Designing a minibinder for an HPr domain

The surface this binder covers is a patch of helices and adjoining loops on an HPr domain-containing protein from a Nitrospinota bacterium. It mixes aromatic rings, methionines and other nonpolar side chains with charges of both signs. The binder is a helical miniprotein of 65 residues. All the structures here are computed, and every gain, loss or tie is an estimate rather than a measurement.

Target sequence: MRKEYKKRVTLINKWGLHAKTAFAFAKEAMKYESVITVEKDGKSADGKRMDDLLMLCAEYSDTLVITATGEDGEKALSGLAMVVSSGFGEE

Starting binder: MRLSIEEALRLFVRDAEKHPGAVSKDEWIDIFREFLENRGEISQEEISRLVSRFRKRLDEIFASF

Co-folded model of the target and the binder:
């Protein structure tokens, strides 16, 4: 029913989590039924809400903790971690 | 948490100011429009006005780039 998966990722793209990449993250997160939470430096954001993500002000080299809670949480975390680890296709 | 429309506009402008080369002006506009449409409470007329305001700021940002 409720399984929690957690993974720490680092932003490697030059622009970090800005409007386009936050949008891309949210769109990826919305593919999954799990609740997605993203944390940076004690702040948390709903991973399916672009405006929440932008409030984190996450930049190059910042570390995020992604928590996915739900039956598809492992797939969600894997997909989101891959998107972040690839730098959202940006430099 | 949920930003007001004016706060969201300021956030998009600030984001574009910090990352002018991240995407094209058209991509910035498309993302902002989709954001406004997803809010579901904004008339098409108001969306058009907000997008126009954002585009003006983008023109200024890209001109200084």
């Amino acid at each position: 029913m409720r399984k929690e998966y957690k993974k720490r990722v680092t932003l490697i793209n030059k622009w970090g989590l800005h409007a386009k990449t936050a949008f891309a993250f949210a769109k990826e997160a919305m593919k999954y039924e799990s609740v997605i939470t993203v944390e940076k430096d004690g702040k948390s954001a709903d991973g399916k809400r672009m405006d929440d993500l932008l409030m984190l002000c996450a930049e190059y080299s910042d570390t995020l903790v992604i928590t996915a809670t739900g039956e598809d949480g492992e797939k969600a975390l894997s997909g989101l971690a891959m998107v972040v680890s690839s730098g959202f296709g940006e430099e | 948490m949920r930003l007001s429309i004016e706060e969201a506009l300021r956030l998009f402008v600030r984001d574009a100011e910090k990352h002018p080369g991240a995407v094209s002006k058209d991509e910035w506009i498309d993302i902002f429009r989709e954001f406004l449409e997803n809010r579901g409470e904004i008339s098409q007329e108001e969306i058009s006005r907000l997008v126009s305001r954002f585009r003006k700021r983008l023109d200024e940002i890209f001109a200084s780039f």

Each variant is built on the best design so far, the incumbent, and compared with it. Substitutions are always in the binder. The first incumbent is the starting design, which cannot be placed on the target with confidence.

The first variant tries Arg2 to His, and predicted binding holds steady. This swaps a long, positive side chain in the binder's N-terminal loop for a compact, mostly neutral ring. Neither version has a reliable placement, and the substitution is not kept.

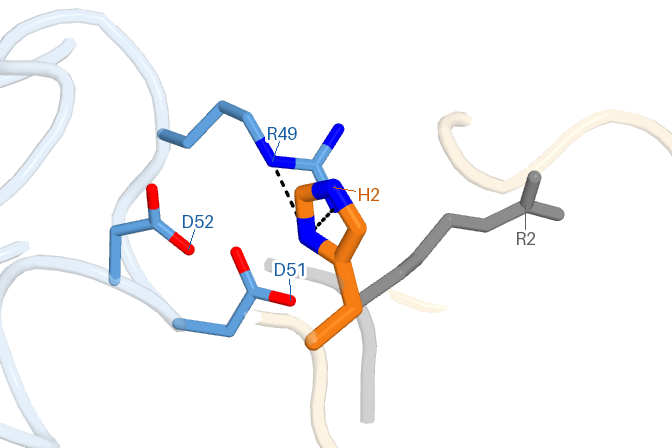
Arg2 to His near target Arg49, Asp51 and Asp52, with the old side chain in gray, the new one in orange and target residues in blue. In every panel, a dashed line is a polar contact in that particular model; a bond that most other predictions lack is treated as absent in the text.

Under Phe12 to Tyr, computed affinity for the target goes down. The ring in the first helix gains a hydroxyl, which can be costly to bury without a hydrogen-bonding partner. With no trustworthy pose, that explanation is only a guess.

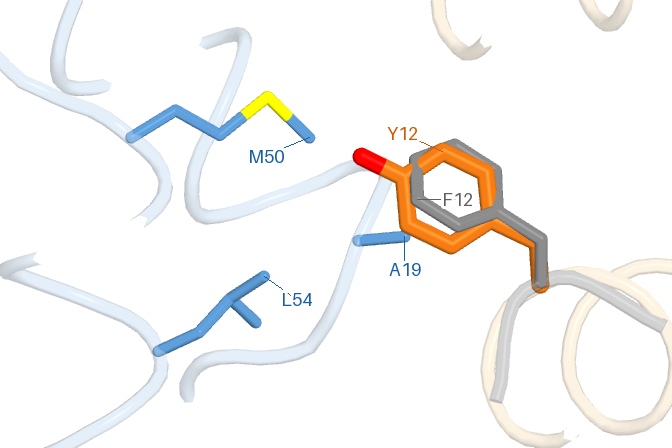
Phe12 to Tyr near target Ala19, Met50 and Leu54, with the old binder overlaid on the new pose.

With Lys18 to Asn and Ile31 to Gln, the modelled association seems to deteriorate. The first helix loses a positive charge and the second trades a branched hydrocarbon for a polar amide. The docking stays uncertain, and either change could be responsible.

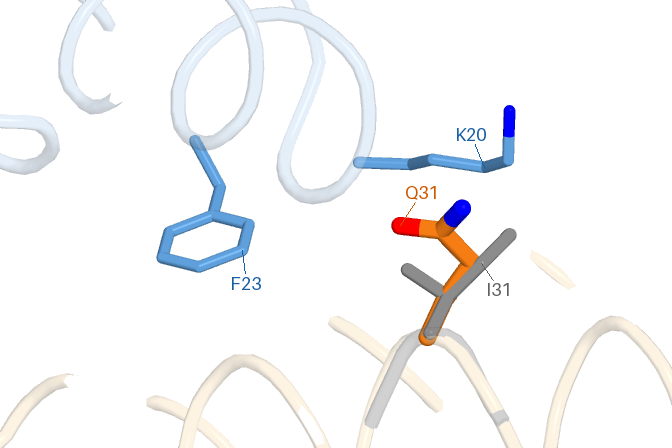
Ile31 to Gln near target Lys20 and Phe23, with the old binder overlaid on the new pose.

If Glu27 to His is introduced, the prediction is weaker binding. The second helix gives up a negative charge for an imidazole ring, though there are no dependable contacts to show what that costs.

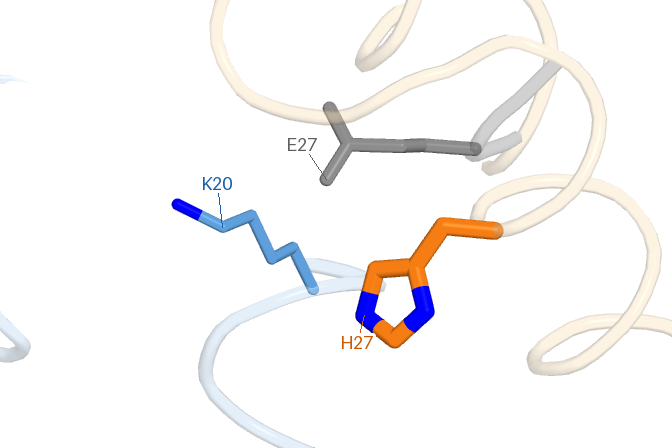
Glu27 to His beside target Lys20.

The next variant tries Phe12 to Tyr with His19 to Ser, and binding drops, per the model. Serine shrinks a side chain in the loop after the first helix. The pose is still unresolved, but tyrosine already fared poorly alone and could account for the decline.

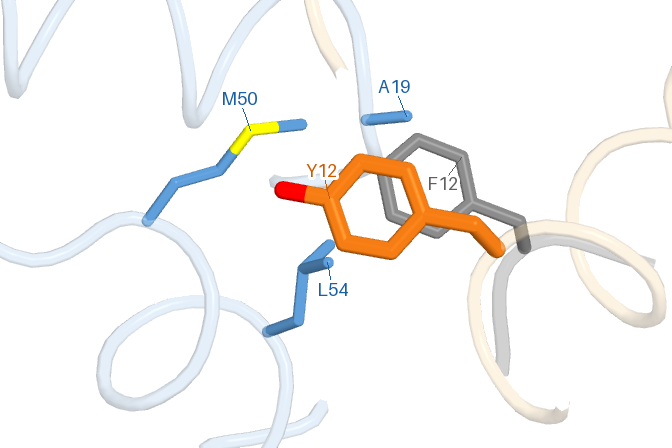
Phe12 to Tyr with target Ala19, Met50 and Leu54.

Under Arg2 to Asp and His19 to Trp, predicted affinity falls. One loop position reverses its charge while the other takes on a much larger ring. Without a credible complex, their effects cannot be separated.

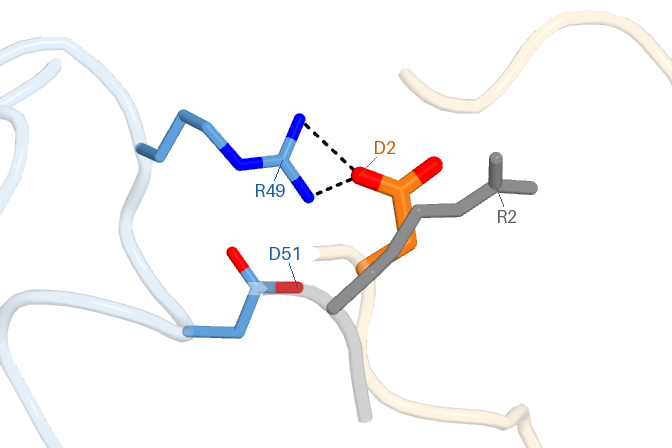
Arg2 to Asp near target Arg49 and Asp51.

With Glu27 to Asn, the computed association seems to weaken. Asparagine is shorter, uncharged and less suited to a helix. Contacts offer no explanation, but histidine also removed the charge here, which suggests that the carboxylate is useful.

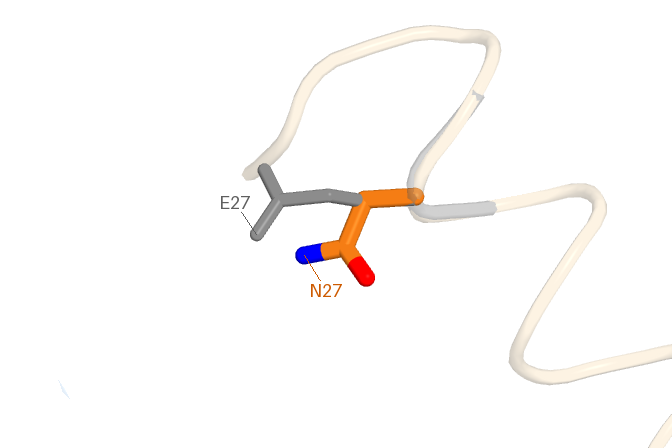
Glu27 to Asn, with the old binder overlaid on the new pose and no target residue close enough to draw.

If Arg2 to Glu and Lys18 to Asp are introduced, the forecast for binding is no real change. Positive side chains turn negative in both the N-terminal loop and the first helix. A tie between designs that cannot be placed says little about either charge, and the incumbent stays.

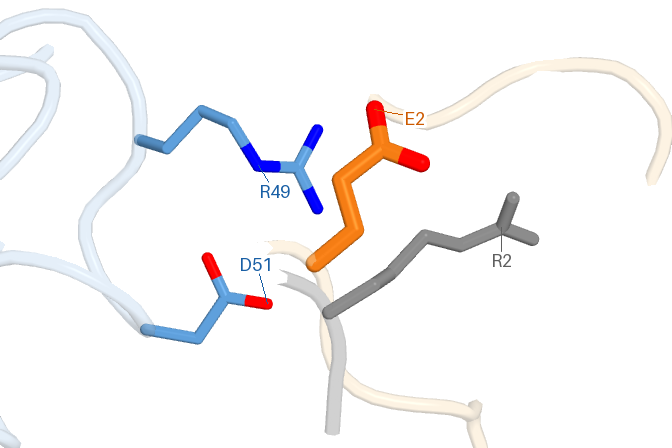
Arg2 to Glu near target Arg49 and Asp51.

Trying Asp15 to Glu with Gly21 to Met lowers predicted binding. The acid in the first helix grows by one carbon, and the following loop loses a glycine, whose flexibility often helps a chain turn. Either might matter, and the uncertain pose cannot say which.

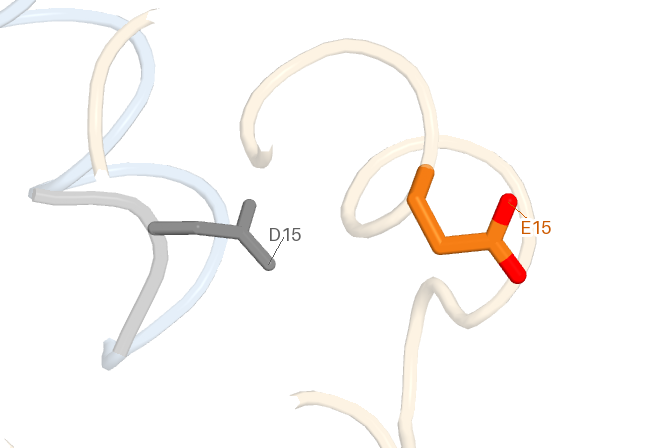
Asp15 to Glu, with the old binder overlaid on the new pose and no target residue within drawing range.

Under Val23 to Arg, modelled affinity goes down. A small nonpolar residue in the loop before the second helix becomes long and positive. Bulk or charge could be at fault, but there are no firm contacts to consult.

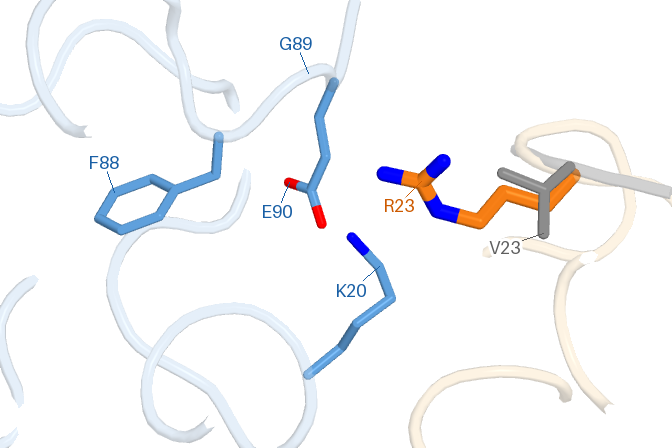
Val23 to Arg near target Lys20, Phe88, Gly89 and Glu90, with the old binder overlaid on the new pose.

With Ala22 to Leu and Phe35 to Ala, the predicted association worsens. The loop gains nonpolar bulk while the second helix loses an aromatic ring. Removing so large a side chain could leave a gap, although the placement is too doubtful to blame either substitution.

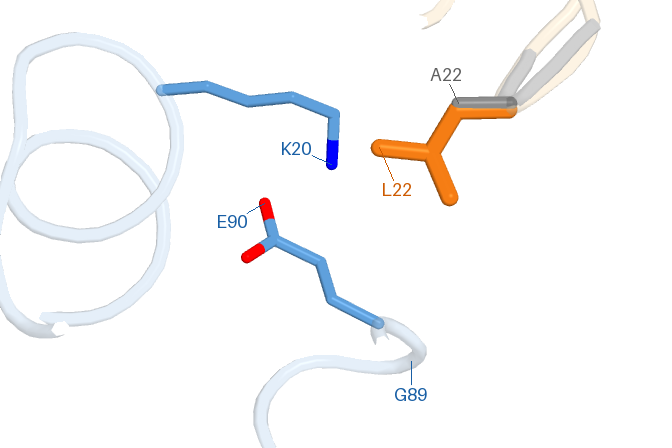
Ala22 to Leu near target Lys20, Gly89 and Glu90, with the old binder overlaid on the new pose.

If Leu3 to Ile and Ile31 to Glu are introduced, binding is expected to suffer. The N-terminal change is conservative, whereas the other puts a charge in place of a hydrocarbon in the second helix. No reliable pose emerges. Both variants with a polar residue at 31 have lost ground, though each carries another substitution too.

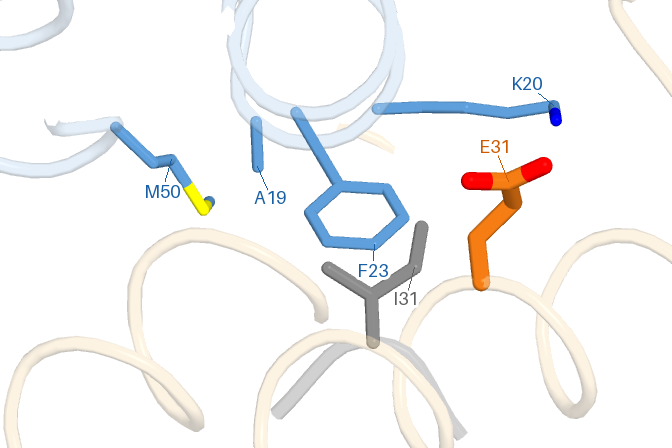
Ile31 to Glu among target Ala19, Lys20, Phe23 and Met50.

Another variant tries Met1 to Ser with His19 to Phe, and binding is about the same, per the model. The chain begins with a smaller, polar residue, and the ring at loop position 19 becomes nonpolar. The docking remains unsettled, and the starting design is still the incumbent.

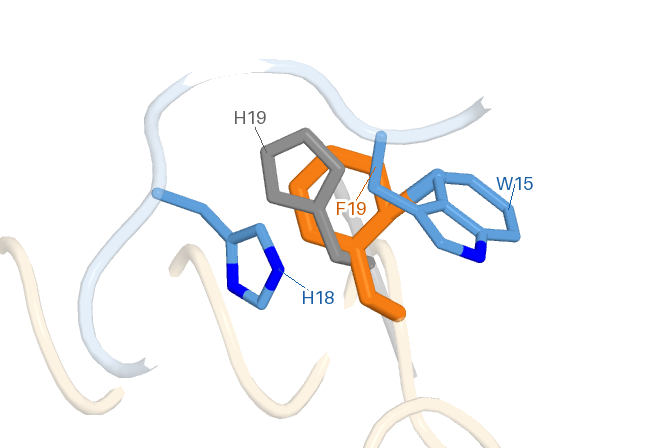
His19 to Phe beside target Trp15 and His18.

Under Arg2 to His and Leu3 to Pro, predicted affinity goes up. Where there was no reliable placement, there is now a defined interface. The binder's His2 lies against the target's Arg49 and Asp52 and hydrogen bonds to Asp52, while its Pro3 rests on the target's Asp51 and Met55.

Proline restricts the backbone and may hold the N-terminal loop in a shape that fits, and histidine can sit beside Arg49 without arginine's full positive charge. His2 alone made no difference, so the proline appears necessary, but it is untested without the histidine. Both substitutions carry forward in the new incumbent.

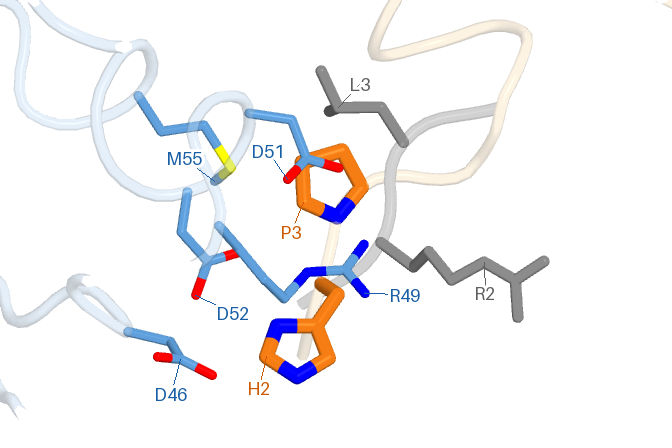
Arg2 to His and Leu3 to Pro with target Asp46, Arg49, Asp51, Asp52 and Met55.

With Leu11 to Tyr and Phe35 to Lys, the modelled association deteriorates sharply. In the incumbent, Leu11 in the first helix touches the target's Met55, and Phe35 in the second lies against its Met50 and Asp51. The variant can no longer be docked with confidence. A larger, hydroxyl-bearing ring and a charged chain plausibly disrupt the packing against these methionines, though the damage cannot be divided between them.

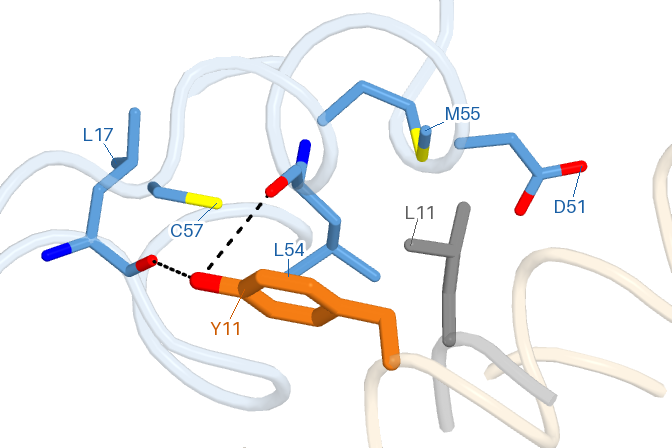
Leu11 to Tyr near target Leu17, Asp51, Leu54, Met55 and Cys57.

If Asn38 to Glu is introduced, the computed verdict is impaired binding. Asn38, in the second helix, has no persistent contact with the target, yet making it acidic leaves the whole pose uncertain. The contacts do not explain this, and the incumbent stands.

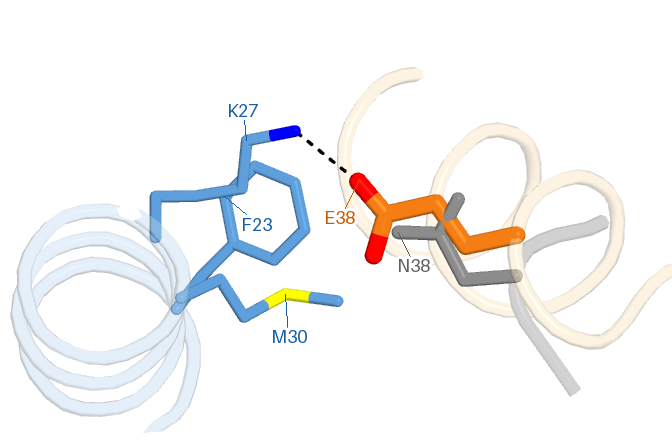
Asn38 to Glu near target Phe23, Lys27 and Met30.

The next variant tries Trp28 to Leu, and predicted binding rises by a large margin. The tryptophan in the second helix presses against the target's Ala19, while the leucine only grazes it. Less contact at this position thus goes with a better design. One reading is that the bulky indole props the helix away from the target, and that leucine, still nonpolar and comfortable in a helix, lets its neighbors settle. Leu28 joins His2 and Pro3 in the incumbent.

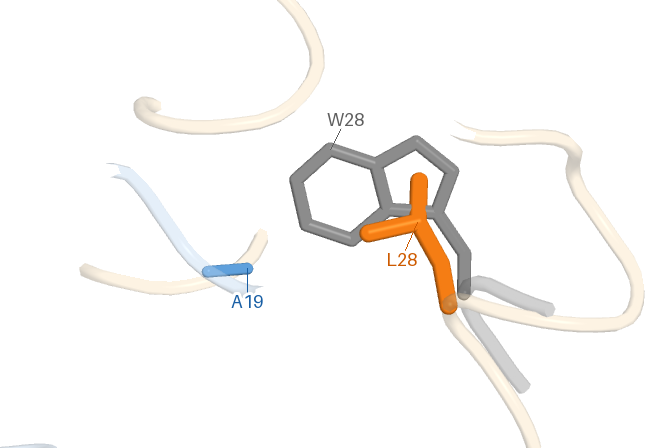
Trp28 to Leu beside target Ala19.

Under Asn38 to Glu and Asp59 to Glu, computed affinity holds steady. Glu38 forms a salt bridge with the target's Lys27, where asparagine had no lasting partner, but the binder's His2 stops packing against the target's Asp52. Binder position 59, in the third helix, has no steady contact in either form.

The gain and loss may cancel, and an exposed salt bridge often adds little because water competes for both charges. Glu38 fared worse earlier, but Leu28 and Glu59 both distinguish this variant from that one. Neither new substitution is kept.

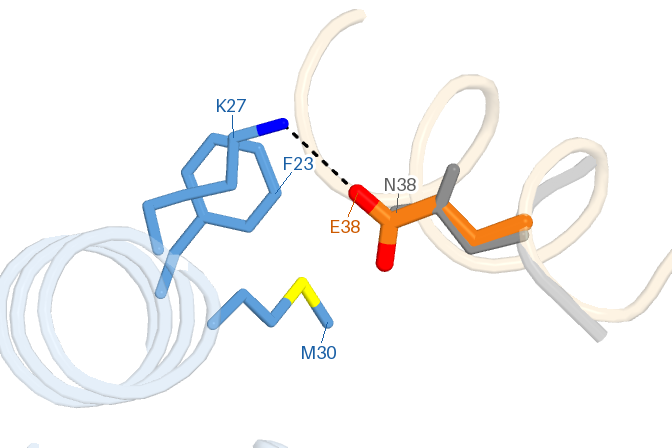
Asn38 to Glu with target Phe23, Lys27 and Met30.

With Arg10 to Gln, the predicted association seems to hold. Neither side chain at this position in the first helix makes sustained contact with the target, which probably explains why the charge matters so little. The incumbent keeps its arginine.

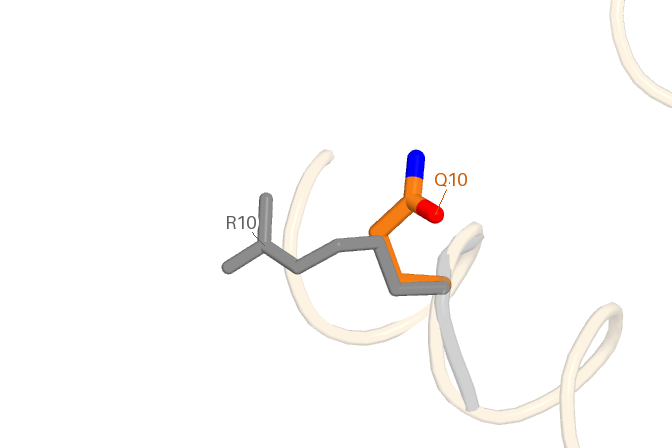
Arg10 to Gln, with no target residue near enough to draw.

The best design overall carries Arg2 to His, Leu3 to Pro and Trp28 to Leu. It has a confidently modelled interface and is predicted to bind far better than the start.

Final binder: MHPSIEEALRLFVRDAEKHPGAVSKDELIDIFREFLENRGEISQEEISRLVSRFRKRLDEIFASF

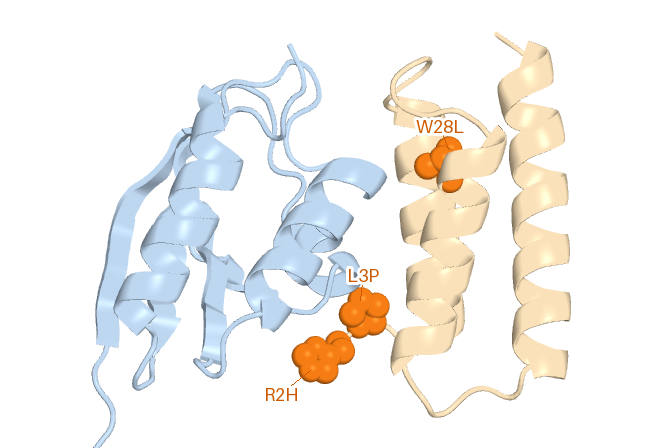
The final complex, with the target in pale blue, the binder in pale orange and side chains that differ from the start as orange spheres.

On this target, the predictions favor a nonpolar center with polar partners around it. The binder's Leu11 covers the target's Asp51 and Met55, Phe12 covers Met50 and Leu54, Ile31 covers Lys20, Phe23 and Met50, and Phe35 covers Met50 and Asp51. These positions appear to need hydrophobic side chains of about their present size. Every variant that altered one did worse, although only Phe12 was changed alone.

Around that center, the binder's Glu27 forms a salt bridge with the target's Lys20 and Val23 packs against the same lysine, which may explain why removing the acid or adding an arginine there is disfavored. Binder Asp15 lies against target His18 and Ala19 and hydrogen bonds to the Ala19 backbone. Binder His19 meets target Trp15 and His18, Ala22 also touches Trp15, and Glu34 rests on Phe23. Salt bridges join binder Lys18 to target Glu59 and binder Arg39 to target Asp51, although Arg39 also sits near the like-charged Arg49. No variant isolates the value of either bridge.

The predicted gains come from histidine and proline together at binder positions 2 and 3, facing the target's Arg49, Asp51, Asp52 and Met55, and from leucine at 28, opposite its Ala19. The predictions favor keeping these, along with the acid at 27, while avoiding tryptophan's bulk at 28, polar groups in the nonpolar center and a long positive side chain at 23. Reaching for the target's Lys27 with an acid at 38 brings no computed benefit.